Client: A phenylalanine sits amid the greasy side chains on one helix of my target, a DUF2383 domain-containing protein from Sphingomonas. I have a helical minibinder for that site.

Target: MADTSNDITVVNSLIKTLNDSITGYQESAKDIGNQRLATMFQERAQERQQVVTQLQAEVARLGGDPNSGGSLLGSAHQIFLDLKSTITGKNDSAVLAEVQRGEEYLRDKFDTALADANLSASTRQVLEQAAQSVRQGADSVRQFNTAM

Starting binder: MDDEDEEDRLLIEMQRLFKKFLKNKDNIELLEEAARIAYRLYRRDPGSGDSRFIKYYIDDLRKLIEILKERRKKRQ

Co-folded model of the target and the binder:
């Protein structure tokens, strides 16, 4: 109990990044022309919502207040993508590149969280399962792109 | 005012500049200012995952600014 505040902070930070990922997939699904990719992006957003729910339950188990929102960086990013598309236009390759960039960012955040030596063993195990889910979802998008 | 407060202020200002550009797409100077904000964000913690993501903003903004400057020159 006394040392749970770091666990809560780490998990809430990941919830924030996951919410940004959900928004990113939802917006990319609107922008992508390929309908199979649009469907896949919506499926990934739904899977990420399930991961958020799992992490929110972990924060509650730890006695914390679960985060329900995204980040200022994520908000700025979506406006930037609108700005970029206004200047250069949209195409499926550009949308996919932005999706992969967001996946790399999310993976880096999980890697950083899991490298935290102060993370309790029980919270670490929850985060490892979440990281596996994230990687499996990202791999499915990458595999679809290479098969096209 | 802590590091997180300063980071938030810079992110809010960068977002404001982006929105302002969307309302006046000929104002290249707004993107130049946003790039300076992005660079300040990057310098605060250059080894972090956030900084790597911010580096993409810097690179993209520079490319976009060049595109807009070339278009401005061709219109003159």
């Amino acid at each position: 109990m006394a040392d749970t505040s770091n666990d809560i902070t780490v998990v809430n930070s990941l919830i924030k990044t996951l919410n940004d990922s959900i928004t990113g997939y939802q917006e990319s699904a609107k922008d992508i022309g390929n309908q199979r990719l649009a469907t896949m992006f919506q499926e990934r957003a739904q899977e990420r919502q399930q991961v958020v729910t799992q992490l929110q339950a972990e924060v509650a188990r730890l006695g914390g207040d679960p985060n329900s929102g995204g980040s200022l960086l994520g908000s700025a990013h979506q406006i930037f993508l609108d700005l970029k598309s206004t200047i250069t236009g949209k195409n499926d390759s550009a949308v996919l590149a932005e999706v992969q960039r967001g996946e790399e960012y999310l993976r880096d955040k999980f890697d950083t969280a899991l490298a935290d030596a102060n993370l309790s063993a029980s919270t670490r195990q929850v985060l490892e399962q979440a990281a596996q889910s994230v990687r499996q979802g990202a791999d499915s998008v990458r595999q679809f792109n290479t098969a096209m | 005012m802590d590091d997180e407060d300063e980071e938030d202020r810079l992110l809010i200002e960068m977002q404001r500049l982006f929105k302002k550009f969307l309302k006046n797409k000929d104002n290249i100077e707004l993107l130049e200012e946003a790039a300076r904000i992005a660079y300040r964000l990057y310098r605060r913690d250059p080894g972090s995952g956030d900084s790597r993501f911010i580096k993409y903003y810097i690179d993209d903004l520079r490319k976009l600014i060049e595109i807009l400057k070339e278009r401005r020159k061709k219109r003159q």

Consultant: That phenylalanine is the target's F80. Every structure and change in binding here is computed, not measured. Swapped residues are the binder's, and those they touch are the target's. Each step is compared with the parent, the best design so far.

Client: Q15 lies against A76 and I79, and Y56 against R101. What about Q15W with Y56E?

Consultant: The pair ranks far lower. W15 shifts to S75 and I79, E56 forms a salt bridge with R101, and the binder's Y57 loses L73. Tryptophan may be too bulky here, but neither swap can be blamed alone.

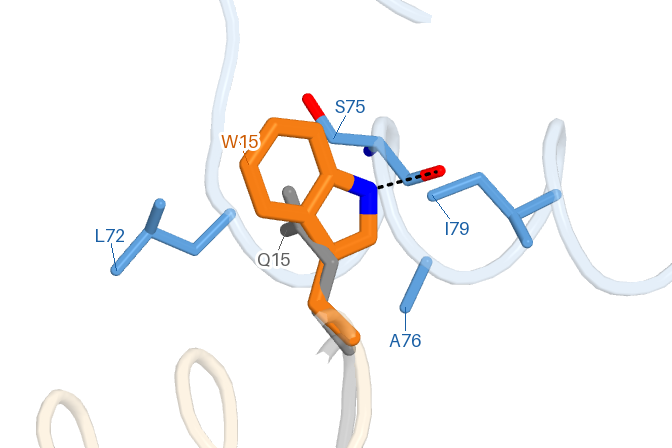
Q15W near target S75, A76 and I79, with the old side chain gray, the new orange and the target blue. Each close-up shows one of several predicted models, with close polar atoms joined by dashes; the text follows the consensus of the predictions, so the two can differ.

Client: And Q15I with G49P, where the glycine only grazes Y105?

Consultant: This is predicted to bind better and becomes the parent. I15 keeps A76 and I79, while P49 rests against Y105, D108 and K109. Isoleucine plausibly suits its nonpolar neighbours, and proline may steady the start of the binder's third helix. The credit cannot be divided.

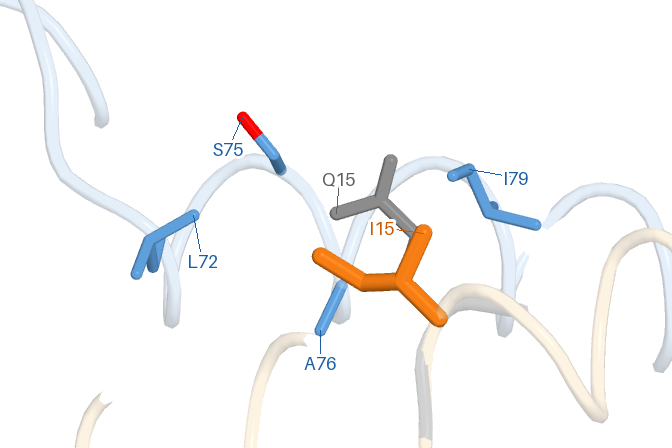
Q15I near target A76 and I79.

Client: L64 touches F80, K84 and I87. What does L64R do?

Consultant: It is predicted to destabilize the complex. Arginine gains a hydrogen bond to T88, but leaves F80 and brings positive charge close to K84. Lost packing and repulsion probably outweigh the new bond.

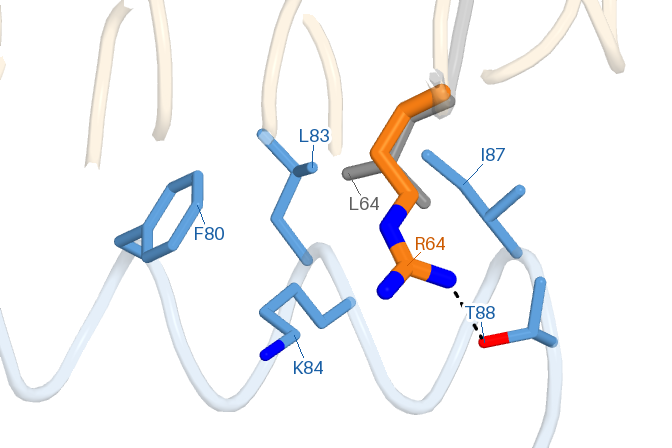
L64R near target F80, K84, I87 and T88.

Client: L68 leans on I87. How about L68V?

Consultant: The ranking holds level. Valine still reaches I87, and the binder's I67 joins it, so a shorter nonpolar side chain seems sufficient.

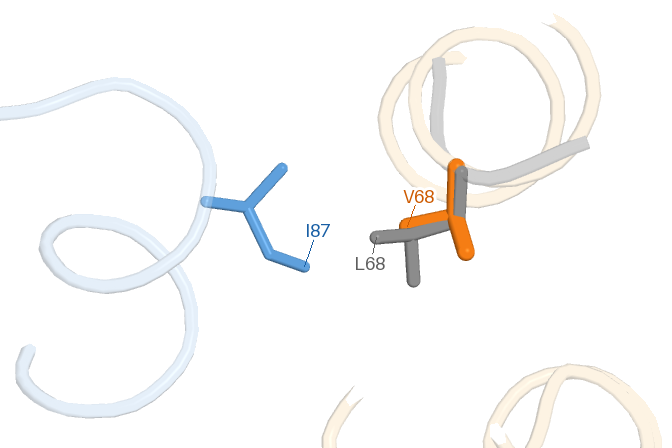
L68V near target I87.

Client: F53 spans L73, H77, R101 and Y105. What happens with F53L?

Consultant: Predicted binding is about the same. Leucine retains only L73 and Y105, suggesting that the ring's other contacts add little.

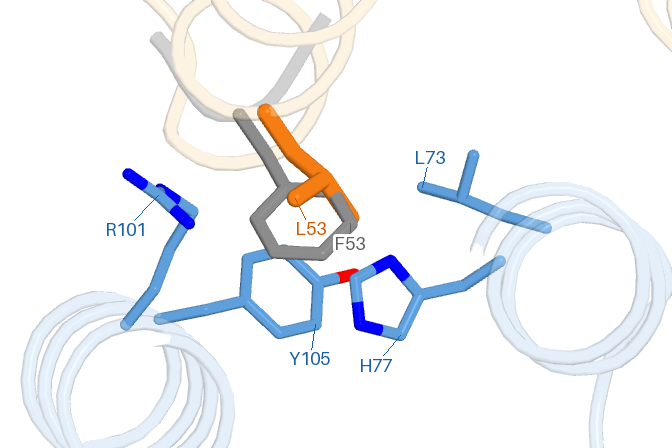
F53L near target L73, H77, R101 and Y105.

Client: Y57 touches F80 and H77, and hydrogen bonds to the histidine's side chain and backbone. And Y57T?

Consultant: The modelled interaction gets stronger, making this the new parent. Threonine touches just F80, and the binder's I54 now meets L73. Perhaps the smaller side chain lets the helices settle together, more than repaying the lost hydrogen bonds.

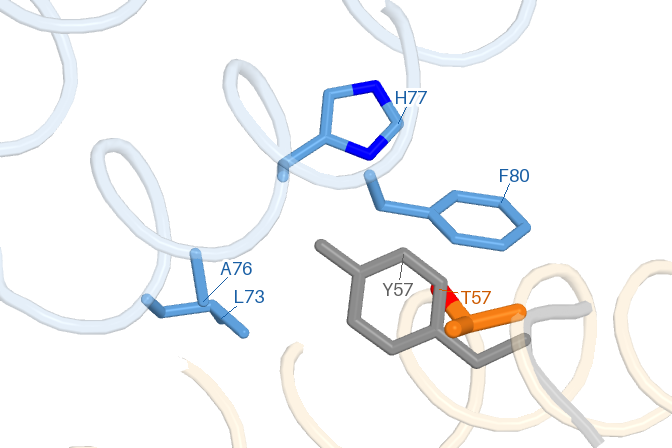
Y57T near target L73, H77 and F80.

Client: F18 sits against I79, F80 and L83. What about F18W?

Consultant: It ranks lower. Tryptophan adds A76, but the binder's F53 loses L73 and its Y56 loses a hydrogen bond to E104. The double ring may nudge the binder out of position.

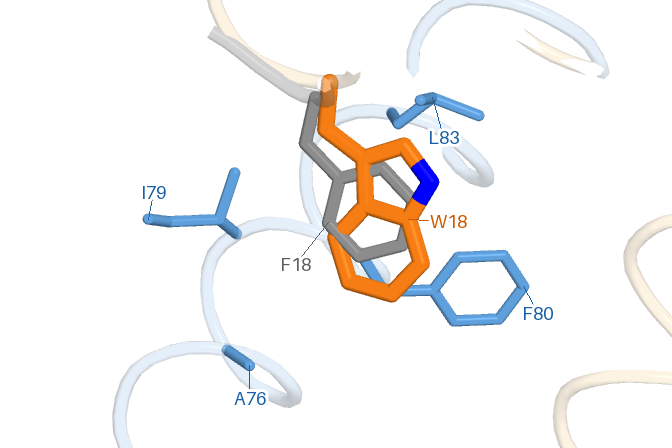
F18W near target A76, I79, F80 and L83.

Client: K19 rests on I79. How does K19M fare?

Consultant: It is predicted to bind worse. Methionine still touches I79, though the binder's F53 again loses L73. The local contacts offer no clear explanation.

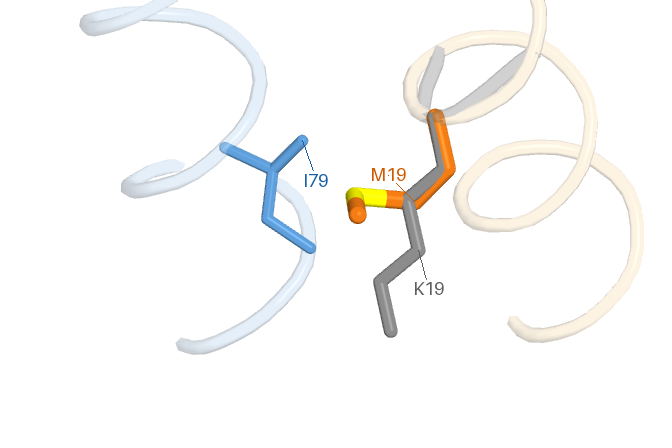
K19M near target I79.

Client: L61 also touches F80. What about L61S?

Consultant: The rank hardly moves. Serine only brushes F80, so this contact appears dispensable, perhaps because other binder residues still cover the ring.

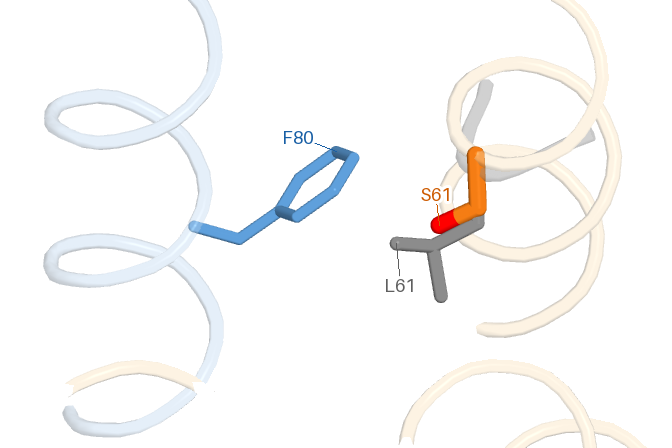
L61S near target F80.

Client: R71 hydrogen bonds to the backbone of I87. And R71Q?

Consultant: The modelled interaction is essentially unchanged. Glutamine makes no lasting contact with the target. A hydrogen bond at the rim competes with water, which may explain why losing it costs so little.

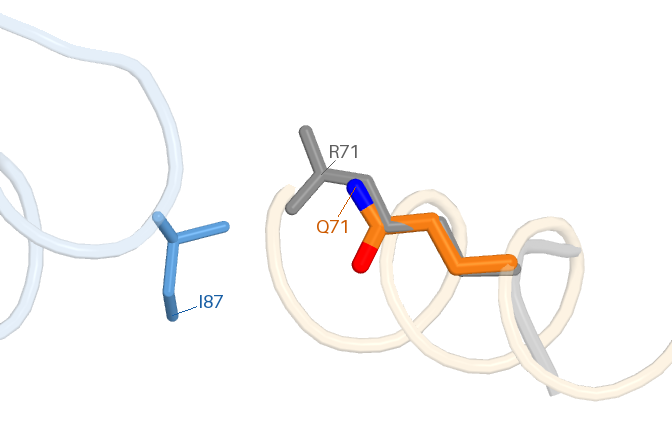
R71Q near target I87.

Client: Back to L64, against F80, K84 and I87. What does L64I do?

Consultant: It ranks alongside the parent. Isoleucine keeps all three and adds L83. Unlike arginine, it preserves the nonpolar packing that this position seems to need.

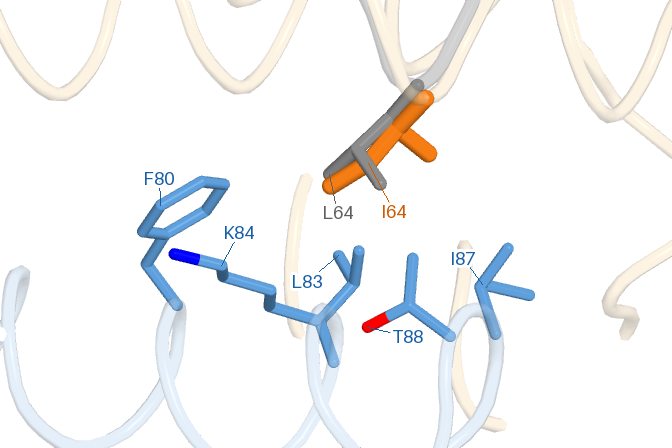
L64I near target F80, L83, K84 and I87.

Client: What about F18Y, in the spot facing I79, F80 and L83?

Consultant: Predicted binding stays about level. Tyrosine keeps those contacts and adds A76, as tryptophan does. A single ring apparently fits, and reaching A76 brings no evident reward.

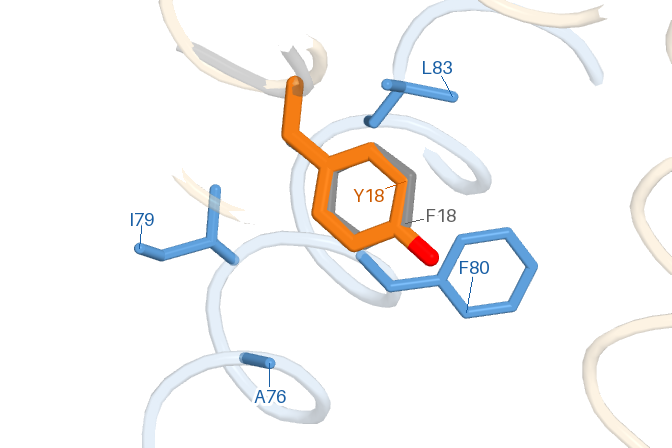
F18Y near target A76, I79, F80 and L83.

Client: R52 has a salt bridge with D108. How about R52K?

Consultant: The predicted stability of the complex is much the same. Lysine pairs with both E104 and D108, so either positive side chain seems to suit this acidic patch.

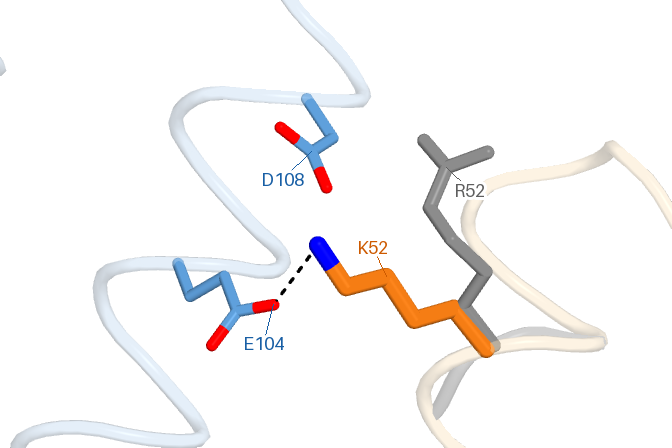
R52K near target E104 and D108.

Client: F53 covers L73, H77, R101 and Y105, and L68 touches I87. What about F53P with L68H?

Consultant: Together they are predicted to destabilize the complex. P53 keeps only Y105, and H68 has no stable hold on the target. The binder's P49 and D50 stop resting on Y105, and its I54 leaves L73. Proline may distort the helix, and histidine may suit I87 poorly, but their effects cannot be separated.

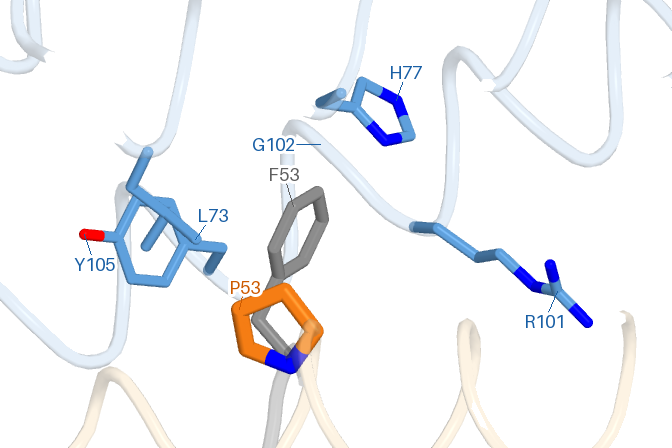
F53P near target L73, H77, R101 and Y105.

Client: Now F18Y with Y56G? F18 meets I79, F80 and L83, while Y56 lies on R101 and hydrogen bonds to E104.

Consultant: The pair ranks about even with the parent. Y18 keeps the three contacts, G56 scarcely reaches R101, and the backbone of the binder's F53 gains a hydrogen bond to R101. Since F18Y alone is neutral, the ring at 56 looks expendable.

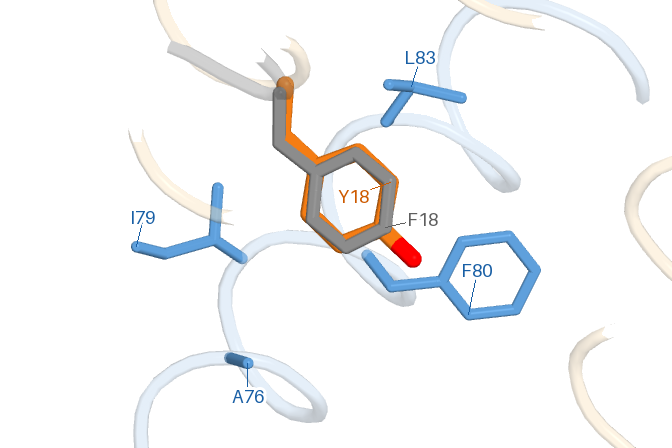
F18Y near target I79, F80 and L83.

Client: And L64I with R71Q, replacing the leucine against F80, K84 and I87 and the arginine bonded to I87's backbone?

Consultant: There is no appreciable change in predicted binding. I64 again adds L83, and Q71 lets go of the target. Each swap is neutral alone, and combining them appears to add nothing.

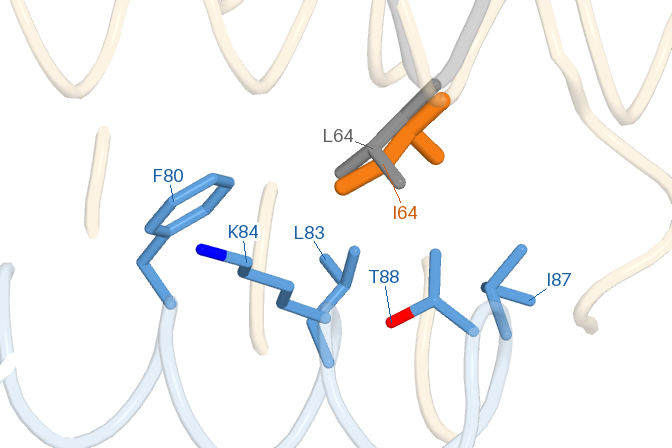
L64I near target F80, L83, K84 and I87.

Client: D50 touches L73 and Y105, hydrogen bonds to Y105 and has a salt bridge with K109. What about D50E?

Consultant: The modelled interaction is about as strong as before. Glutamate loses the hydrogen bond but keeps the packing and salt bridge, which may be what counts here.

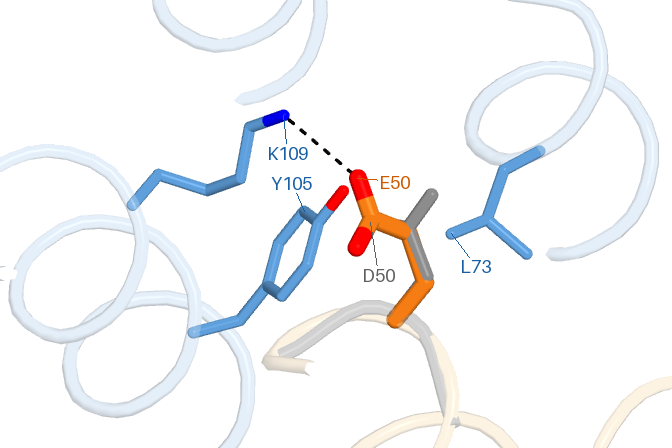
D50E near target L73, Y105 and K109.

Client: Which design comes out on top?

Consultant: The one carrying Q15I, G49P and Y57T. It ranks higher than the start, and its interface is predicted with confidence.

Final binder: MDDEDEEDRLLIEMIRLFKKFLKNKDNIELLEEAARIAYRLYRRDPGSPDSRFIKYTIDDLRKLIEILKERRKKRQ

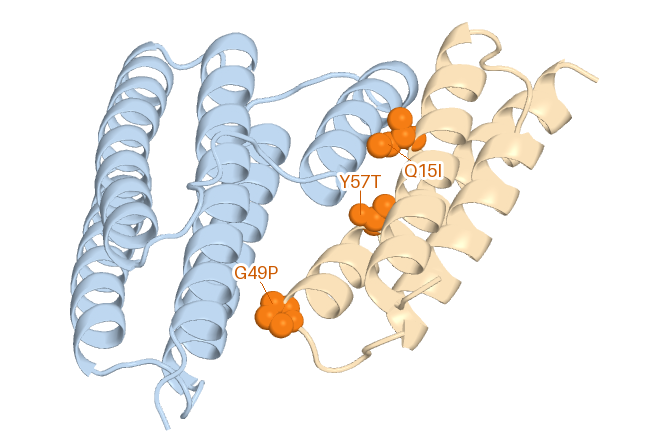
The whole final complex, target pale blue and binder pale orange, with side chains that differ from the start as orange spheres.

Client: So what does this target want from a binder?

Consultant: The predictions favor well-fitted nonpolar cover for the target's stripe of L72, L73, A76, I79, F80, L83 and I87. On the binder, that means a single aromatic ring at 18, leucine or isoleucine at 64, phenylalanine or leucine at 53, and threonine over tyrosine at 57. Isoleucine at 15 and proline at 49 are favored as a pair. Binder residues L11, I12, F21 and L22 also line the stripe, but are untested.

Beside the stripe, the models keep an acid at binder position 50 facing the target's K109, and a base at 52 facing its D108. Binder positions 56, 61 and 71 look forgiving, and 68 accepts valine.

The predictions disfavor tryptophan at 18, methionine in place of K19, and arginine at 64 beside the target's K84. Q15W with Y56E, and F53P with L68H, are also combinations to avoid. Throughout, fit appears to matter more than extra contacts or hydrogen bonds.